Side-chain preferences of a nanobody against a bacterial phosphotyrosine phosphatase domain

The starting design is a 121-residue nanobody that sits across two stretches of helix and loop on its target, a bacterial phosphotyrosine protein phosphatase I domain-containing protein. All structures and binding effects described here are computed predictions, not experimental findings.

Target sequence: MKIIVLCTGNSCRSQIAEGLLKSKYPDYEIHSAGTKPEINVNPYAIRAMKDANIDISNNYPKLVDDFVDQEFDYVLTVCDSANEICPTFHNAKNKIHNSFEDPSKDSYESDEHAMEIYNQTVKDISNWIEQLNF

Starting nanobody: QVQLQESGGGLVQPGGSLRLSCAASGFTFSGFLMYWVRQAPEKGLEWVSTIMSDDGVTYYKESVKGRFTVSRDNAKNTLYLQMNSLKPEDAAQYYCATFRLGRGSGEDEYRGQGTQVTVSS

This is the structural model for those sequences.
């Protein structure tokens, strides 16, 4: 089973989804990528995943163009802008979309406030993944 | 209102050391993570290191692990980057940064003007 998760920056939502999928399906080949990759994985996402006992601290944002020619059993999109480029994955067998709010677009009053937002994002994506049938 | 001012750059030989400082004002420094980024000429912005506010947990780009140490002094509102075993590829303009503070809108992070690190023999 080969799955890719797409987002805009590949720094938060798709990285969280990749980590959760790898934890649930350790025998699957799981990737994530972005249309406009950020320079690093968001530290709040790393911390939120660590609080969920999943280490993504060695992950890095990747460009979607490096994957469009590969075959995938599933292409998952987690933001609306990534869903718009989903048709360019001509070799995908199945395509699934669920838009999640971008936690990096909020303003934060503190790291504690940011962590509440990012922990909720992890919970929402985890609940979504639990509903998926591959 | 938010101000970040980097200092401590300079010219150093390969294998040398520098300590960068970042003076922060206009926000509750102790409540926010801080990070360092760098930019070499004709290259994109590159993340270097992050330090969390609450427990001081640090993250590093793989190429600087073991050579660079990020730290903070919340009493002085100052972020530091100790750079040891410097290589020519470390030469860049270094910026301290933090994420969006206290208000919504935009994709803006706050960065200072930067401090230049030059490594040459």

Residues are numbered sequentially along each chain, not by an antibody scheme. On the first stretch, binder L33 and F99 rest against target P43 and Y44, binder M52 lies along target Y44 and R47, and binder D54 and D55 form salt bridges with that arginine. Binder T50 meets target P43, binder Y59 meets target I46, and framework W47 covers target I39 and N40. On the second stretch, binder F32 lies over target Y108, E109 and S110, binder G31, L33 and S53 hydrogen-bond to target D111, and binder R103 has a backbone hydrogen bond with target S107. Each step modifies the incumbent, the best design so far, and is compared with it.

Step 1. The swaps are L33→E in CDR1 and Y59→N in CDR2. The leucine touches target P43 and Y44 and has a backbone hydrogen bond to target D111, while the tyrosine leans on target I46. In this variant, predicted recognition of the target is far poorer than in the incumbent. No reliable pose emerges, and neither swap is kept. Both put polar groups against largely nonpolar surface, and the glutamate may also be repelled by target D111.

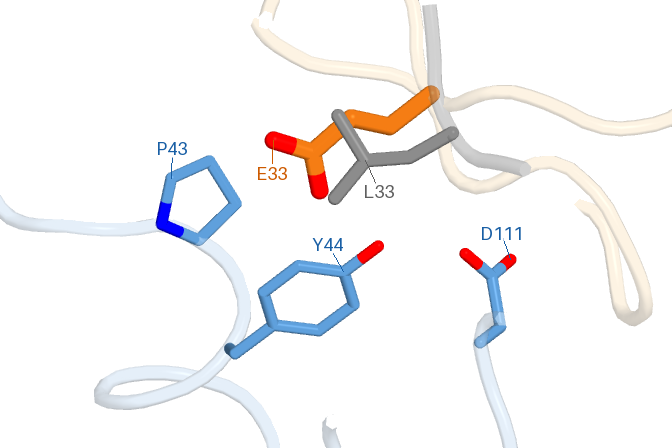
L33→E beside target P43, Y44 and D111, with the old side chain gray, the new one orange and target residues blue. Each close-up shows one of several predicted models, with close polar atoms joined by dashes; the discussion ignores those that don't recur across predictions.

Step 2. L33→A shortens the same leucine, and R100→F replaces a CDR3 arginine that grazes target K105 and Y108. With both in place, modelled binding is much weaker than for the incumbent, which stands. The variant cannot be placed with confidence. A methyl group plausibly leaves a gap over target P43 and Y44, although the phenylalanine may share responsibility.

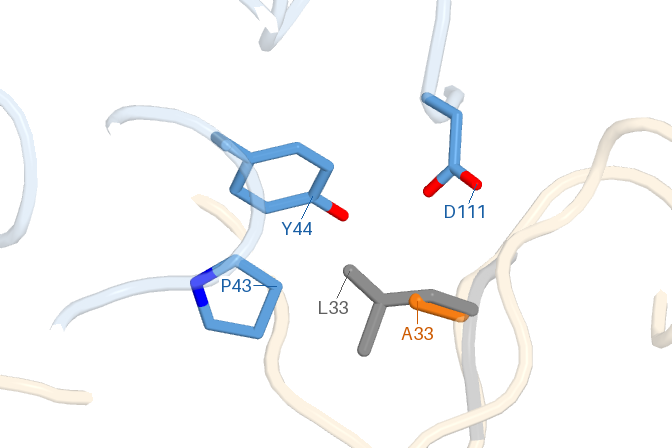
L33→A near target P43, Y44 and D111, with the variant laid onto the earlier design's pose.

Step 3. G31→Q adds a side chain where the binder's backbone bonds to that of target D111, and L33→I reshapes the residue on target P43 and Y44. For this binder, the pair is predicted to hinder binding severely, and it is dropped. No dependable contacts can be read. Isoleucine branches closer to the backbone than leucine, so it may fit poorly despite being similarly hydrophobic.

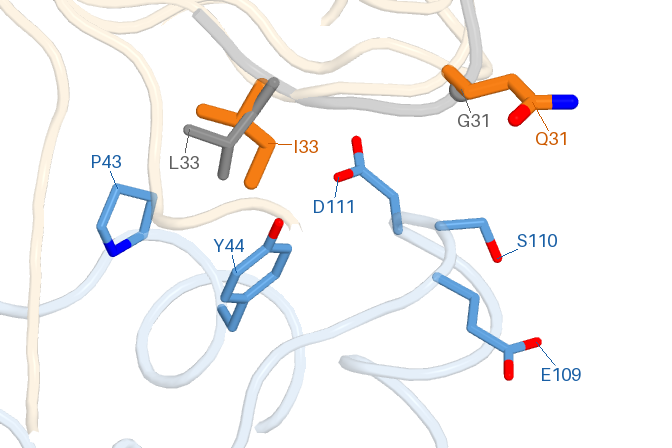
L33→I and G31→Q with target P43, Y44, E109, S110 and D111.

Step 4. F32→Y adds a hydroxyl to the ring lying on target Y108, E109 and S110, while S53→R replaces a serine hydrogen-bonded to target D111. With these applied, binding is expected to be greatly reduced, and the incumbent remains. The pose is uncertain. Although arginine complements aspartate in charge, it is probably too long to reproduce the serine's close hydrogen bonding.

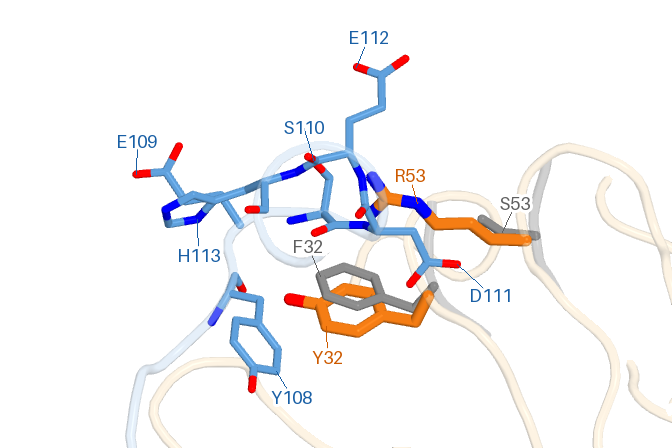
S53→R and F32→Y near target Y108 through H113, with the variant laid onto the earlier design's pose.

Step 5. F32→N removes the ring from that same target loop, and E107→Y changes a CDR3 residue with no persistent contact. In this variant, computed recognition is far poorer, so both swaps are discarded. The model settles on no trustworthy arrangement. Asparagine may pack poorly or the tyrosine may disturb CDR3, but the contacts do not decide the matter.

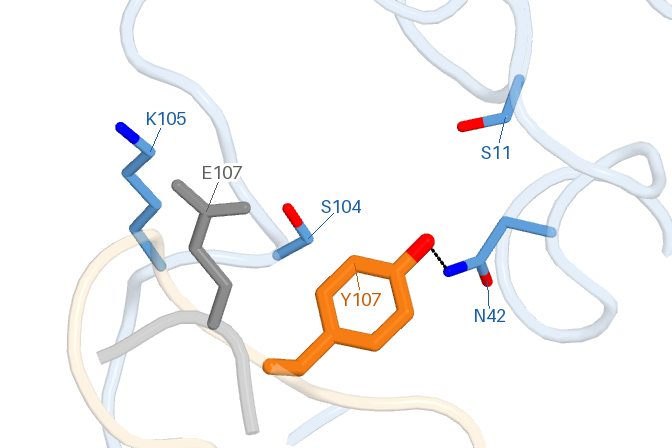
E107→Y with target S11, N42, S104 and K105.

Step 6. F32→L makes the residue over target Y108, E109 and S110 aliphatic, and R100→T shortens the arginine that skims target K105 and Y108. With both in place, predicted binding is about the same as for the incumbent, which is retained. The leucine keeps only target S110, the threonine has no lasting contact, and binder F99 loses target P43. Neither the ring nor the arginine therefore appears essential.

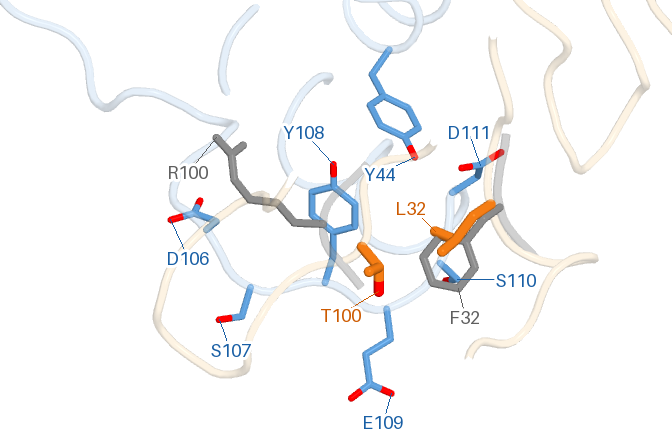
F32→L and R100→T with target Y44 and D106 through D111.

Step 7. G31→K changes the glycine bonded to target D111, and M52→I replaces the methionine along target Y44 and R47. For this binder, the pair is computed to be binding-neutral and is not adopted. The lysine preserves the backbone bond and reaches target S110, and binder S53 now also presses against target D111. The isoleucine only brushes target P43, R47 and D111, so small gains and losses may cancel.

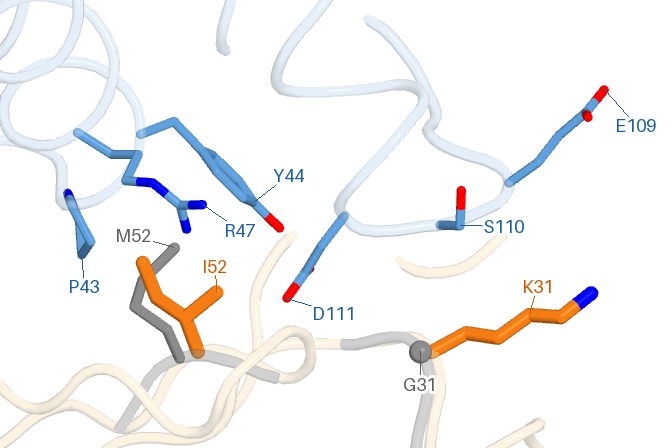
M52→I and G31→K with target P43, Y44, R47, S110 and D111.

Step 8. L33→K and Y59→H alter the residues that cover target P43 and Y44 and target I46, respectively. With these applied, modelled binding is sharply reduced, and the incumbent holds. No credible pose is found. Variants with either charge at binder position 33 have now fared badly, which suggests that nonpolar fit matters more there than attraction to target D111.

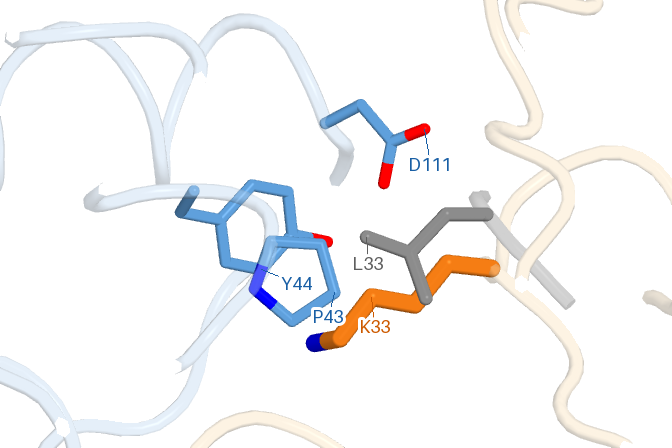
L33→K beside target P43, Y44 and D111.

Step 9. S53→R again replaces the serine bonded to target D111, now with Y59→P at the contact with target I46. In this variant, predicted recognition is much poorer, and nothing is carried forward. Its placement is unresolved. The resemblance to step 4 casts suspicion on the arginine, although proline could itself distort the binder strand by removing a backbone hydrogen-bond donor.

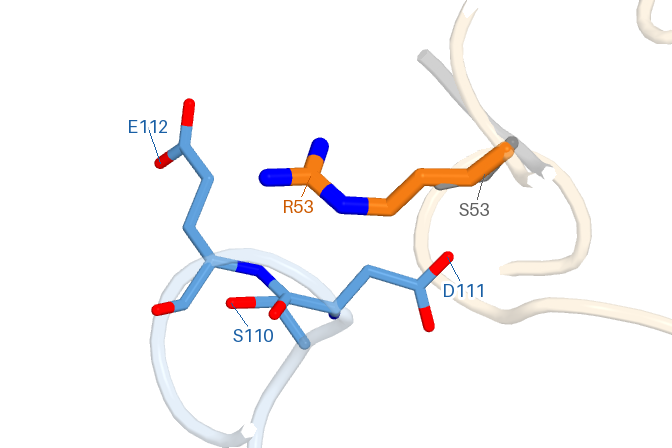
S53→R near target S110, D111 and E112, with the variant laid onto the earlier design's pose.

Step 10. M52→F changes the residue on target Y44 and R47, and F99→L the one on target P43 and Y44. With both in place, predicted binding is stronger, and this variant becomes the incumbent. Binder F52 spans target P43, Y44 and R47, while binder L99 retains only target Y44. An aromatic face suits proline, tyrosine and arginine neighbours and may explain the gain, though the two swaps are not separated.

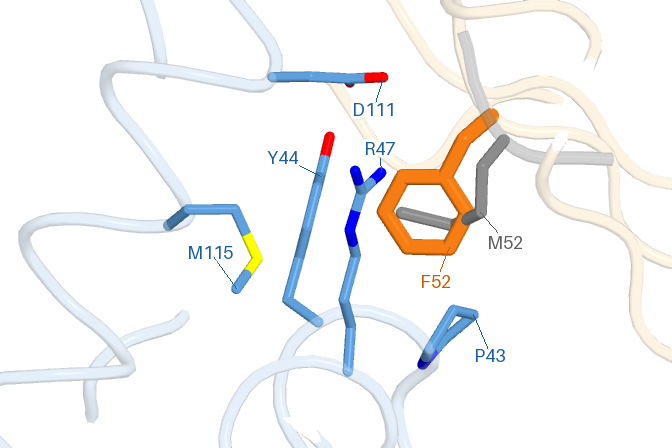
M52→F among target P43, Y44, R47, D111 and M115.

Step 11. G31→R and F32→R replace the glycine bonded to target D111 and the ring on target Y108, E109 and S110. For this binder, the pair is predicted to be binding-neutral, leaving the incumbent unchanged. Binder R31 keeps the backbone bond and meets target S110, binder R32 only grazes target E109 and D111, and binder L101 gains target Y108. No salt bridge appears, perhaps explaining why positive charge earns nothing beside these acidic residues.

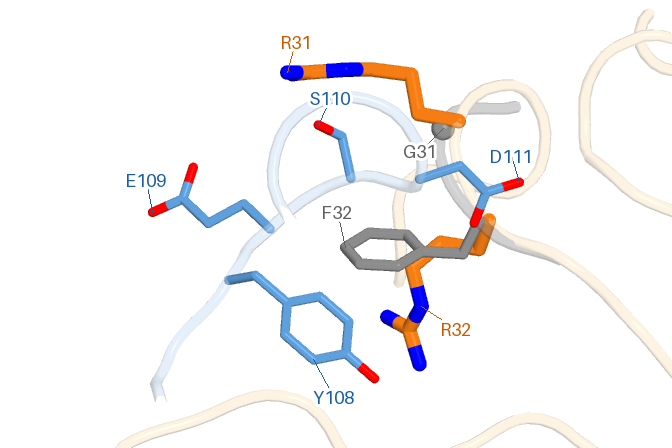
F32→R and G31→R with target Y108, E109, S110 and D111.

Step 12. F32→Y and L33→K alter adjacent CDR1 residues, the first lying on target Y108 through S110 and the second on target P43 and Y44. With these applied, binding is expected to fall steeply, and both are set aside. The model offers no secure pose. As in step 8, burying a lysine is a likely cost, but the tyrosine also appears in step 4 and cannot be cleared.

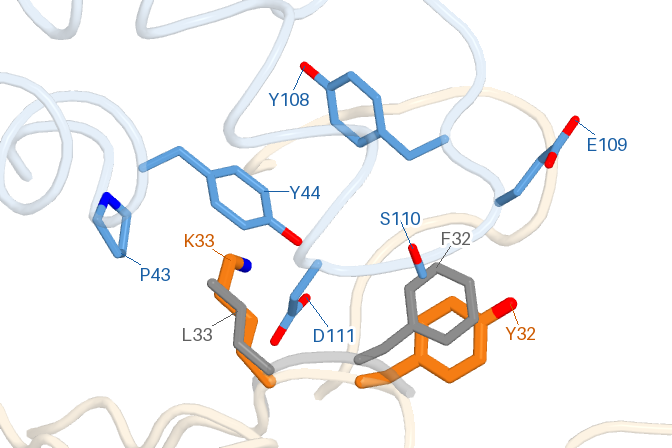
L33→K and F32→Y with target P43, Y44 and Y108 through D111.

Step 13. L33→I revisits the contact with target P43 and Y44, while G102→N changes a CDR3 glycine lightly touching target S107. In this variant, modelled recognition is poorer than in the incumbent, which stays. The isoleucine keeps the leucine's contacts, including the bond to target D111, and the asparagine skims target S107 and Y108. Binder F32, however, loses target Y108. Altered branching may nudge CDR1, or the asparagine may constrain CDR3.

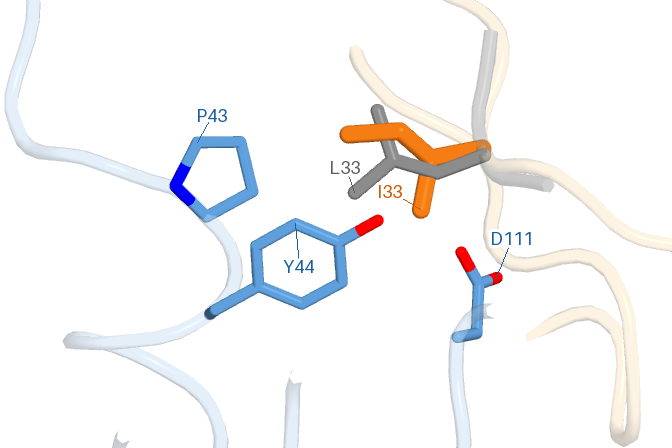
L33→I beside target P43, Y44 and D111.

Step 14. F52→I replaces the ring across target P43, Y44 and R47, and S53→Y enlarges the serine bonded to target D111. With both in place, computed binding is far weaker, and neither is kept. No convincing complex results. Since the variant with I52 holds its ground in step 7, crowding by the tyrosine is the likelier cause, in keeping with both S53→R variants.

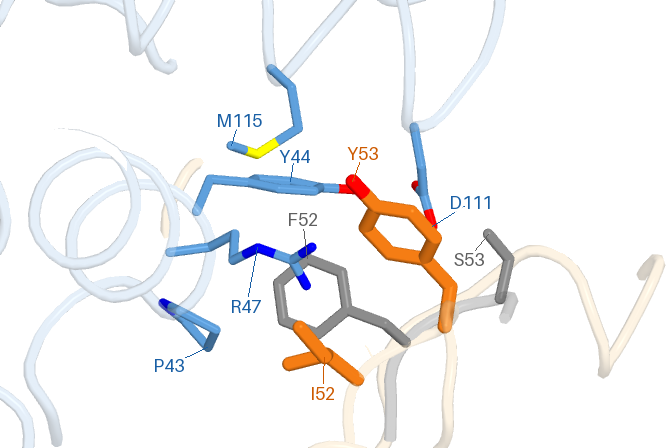
F52→I and S53→Y with target P43, Y44, R47, D111 and M115.

Step 15. F52→M restores methionine in place of the ring on target P43, Y44 and R47, and G102→P stiffens CDR3 where it brushes target S107. For this binder, the pair is predicted to hinder binding, so the incumbent stands. The methionine holds target Y44 and R47 but loses P43, and the proline still only skims target S107. This supports a role for the ring, although losing the flexible glycine, as in step 13, may also matter.

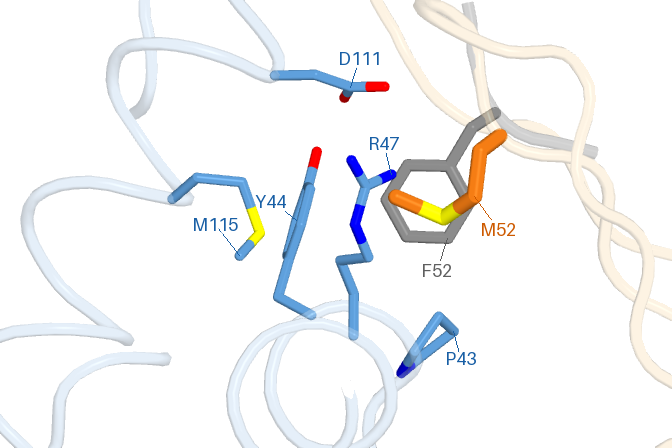
F52→M among target P43, Y44, R47, D111 and M115.

Step 16. G31→R changes the glycine bonded to target D111, and D54→Y replaces an aspartate salt-bridged to target R47. With these applied, predicted binding is roughly maintained, and the incumbent is kept. The arginine retains the backbone bond and adds target S110, while the tyrosine hydrogen-bonds to target R47 and rests on target D111 and E112. The pose shifts: binder Y35, W47 and F52 gain target P43, S57 and D111, respectively, while binder W47 loses target N40 and binder T50 and F52 leave target P43. The new contacts seem to offset those surrendered.

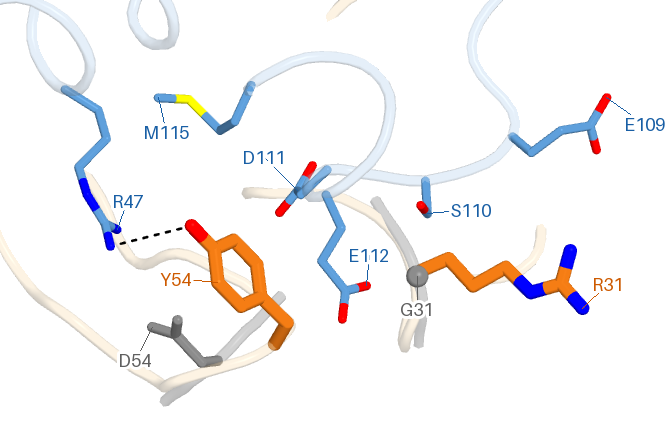
D54→Y and G31→R with target R47, S110, D111 and E112.

Step 17. G102→H and R103→V replace two CDR3 residues that only graze target S107 in the incumbent. In this variant, modelled recognition is about equal to that of the incumbent, which remains. The histidine settles against target S107, the valine makes no stable contact, and binder F52 gains target D111. Glycine is thus apparently not obligatory here, perhaps because the histidine's packing repays the lost flexibility.

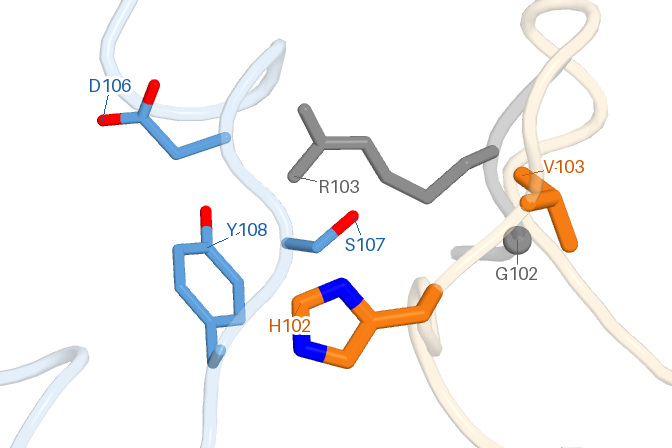
G102→H and R103→V with target D106, S107 and Y108.

Step 18. G31→K replaces the glycine bonded to target D111, and D108→L changes a CDR3 aspartate with no sustained contact. With both in place, predicted binding is far stronger, and the variant becomes the incumbent. The lysine keeps the backbone bond and adds target S110, while the leucine covers target I39, which binder L45 no longer touches. Binder Y35 and Y59 both gain target P43. Because variants with a basic residue at binder position 31 are neutral in steps 7, 11 and 16, the new hydrophobic contact is the likelier source of the gain, though no variant isolates it.

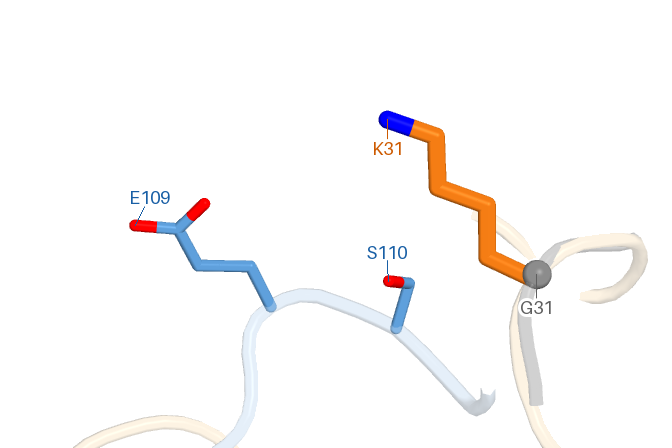
G31→K beside target E109 and S110.

The design from step 18 is the best overall. It carries G31→K, M52→F, F99→L and D108→L, has a confidently modelled interface, and is predicted to bind far better than the start.

Final nanobody: QVQLQESGGGLVQPGGSLRLSCAASGFTFSKFLMYWVRQAPEKGLEWVSTIFSDDGVTYYKESVKGRFTVSRDNAKNTLYLQMNSLKPEDAAQYYCATLRLGRGSGELEYRGQGTQVTVSS

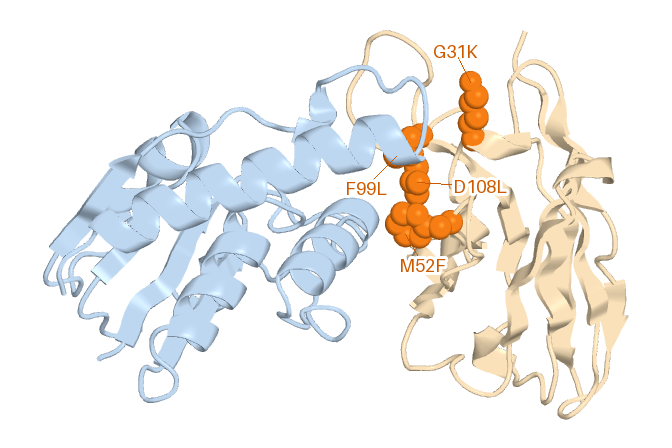
The whole final complex, with the target pale blue, the binder pale orange and side chains that differ from the start as orange spheres.

The predictions favor a binder that covers target P43, Y44 and I39 with well-fitted nonpolar side chains while preserving the hydrogen bonds to target D111. Since all swaps come in pairs, individual preferences remain inferences. On the binder, they point to leucine at 33, a small hydrogen-bonding serine at 53, phenylalanine at 52 alongside leucine at 99, and leucine at 108. Binder Y59 continues the cover over target P43 and I46, and binder position 54 suits a partner for target R47, whether by salt bridge or hydrogen bond. Binder position 31 accepts lysine or arginine with its backbone bond intact, and 32 tolerates leucine or arginine as well as phenylalanine. The predictions argue against charge, truncation or altered branching at binder position 33 and against bulk at 53. With less certainty, they also disfavor replacing binder Y59, tyrosine or asparagine at 32, and asparagine or proline at 102.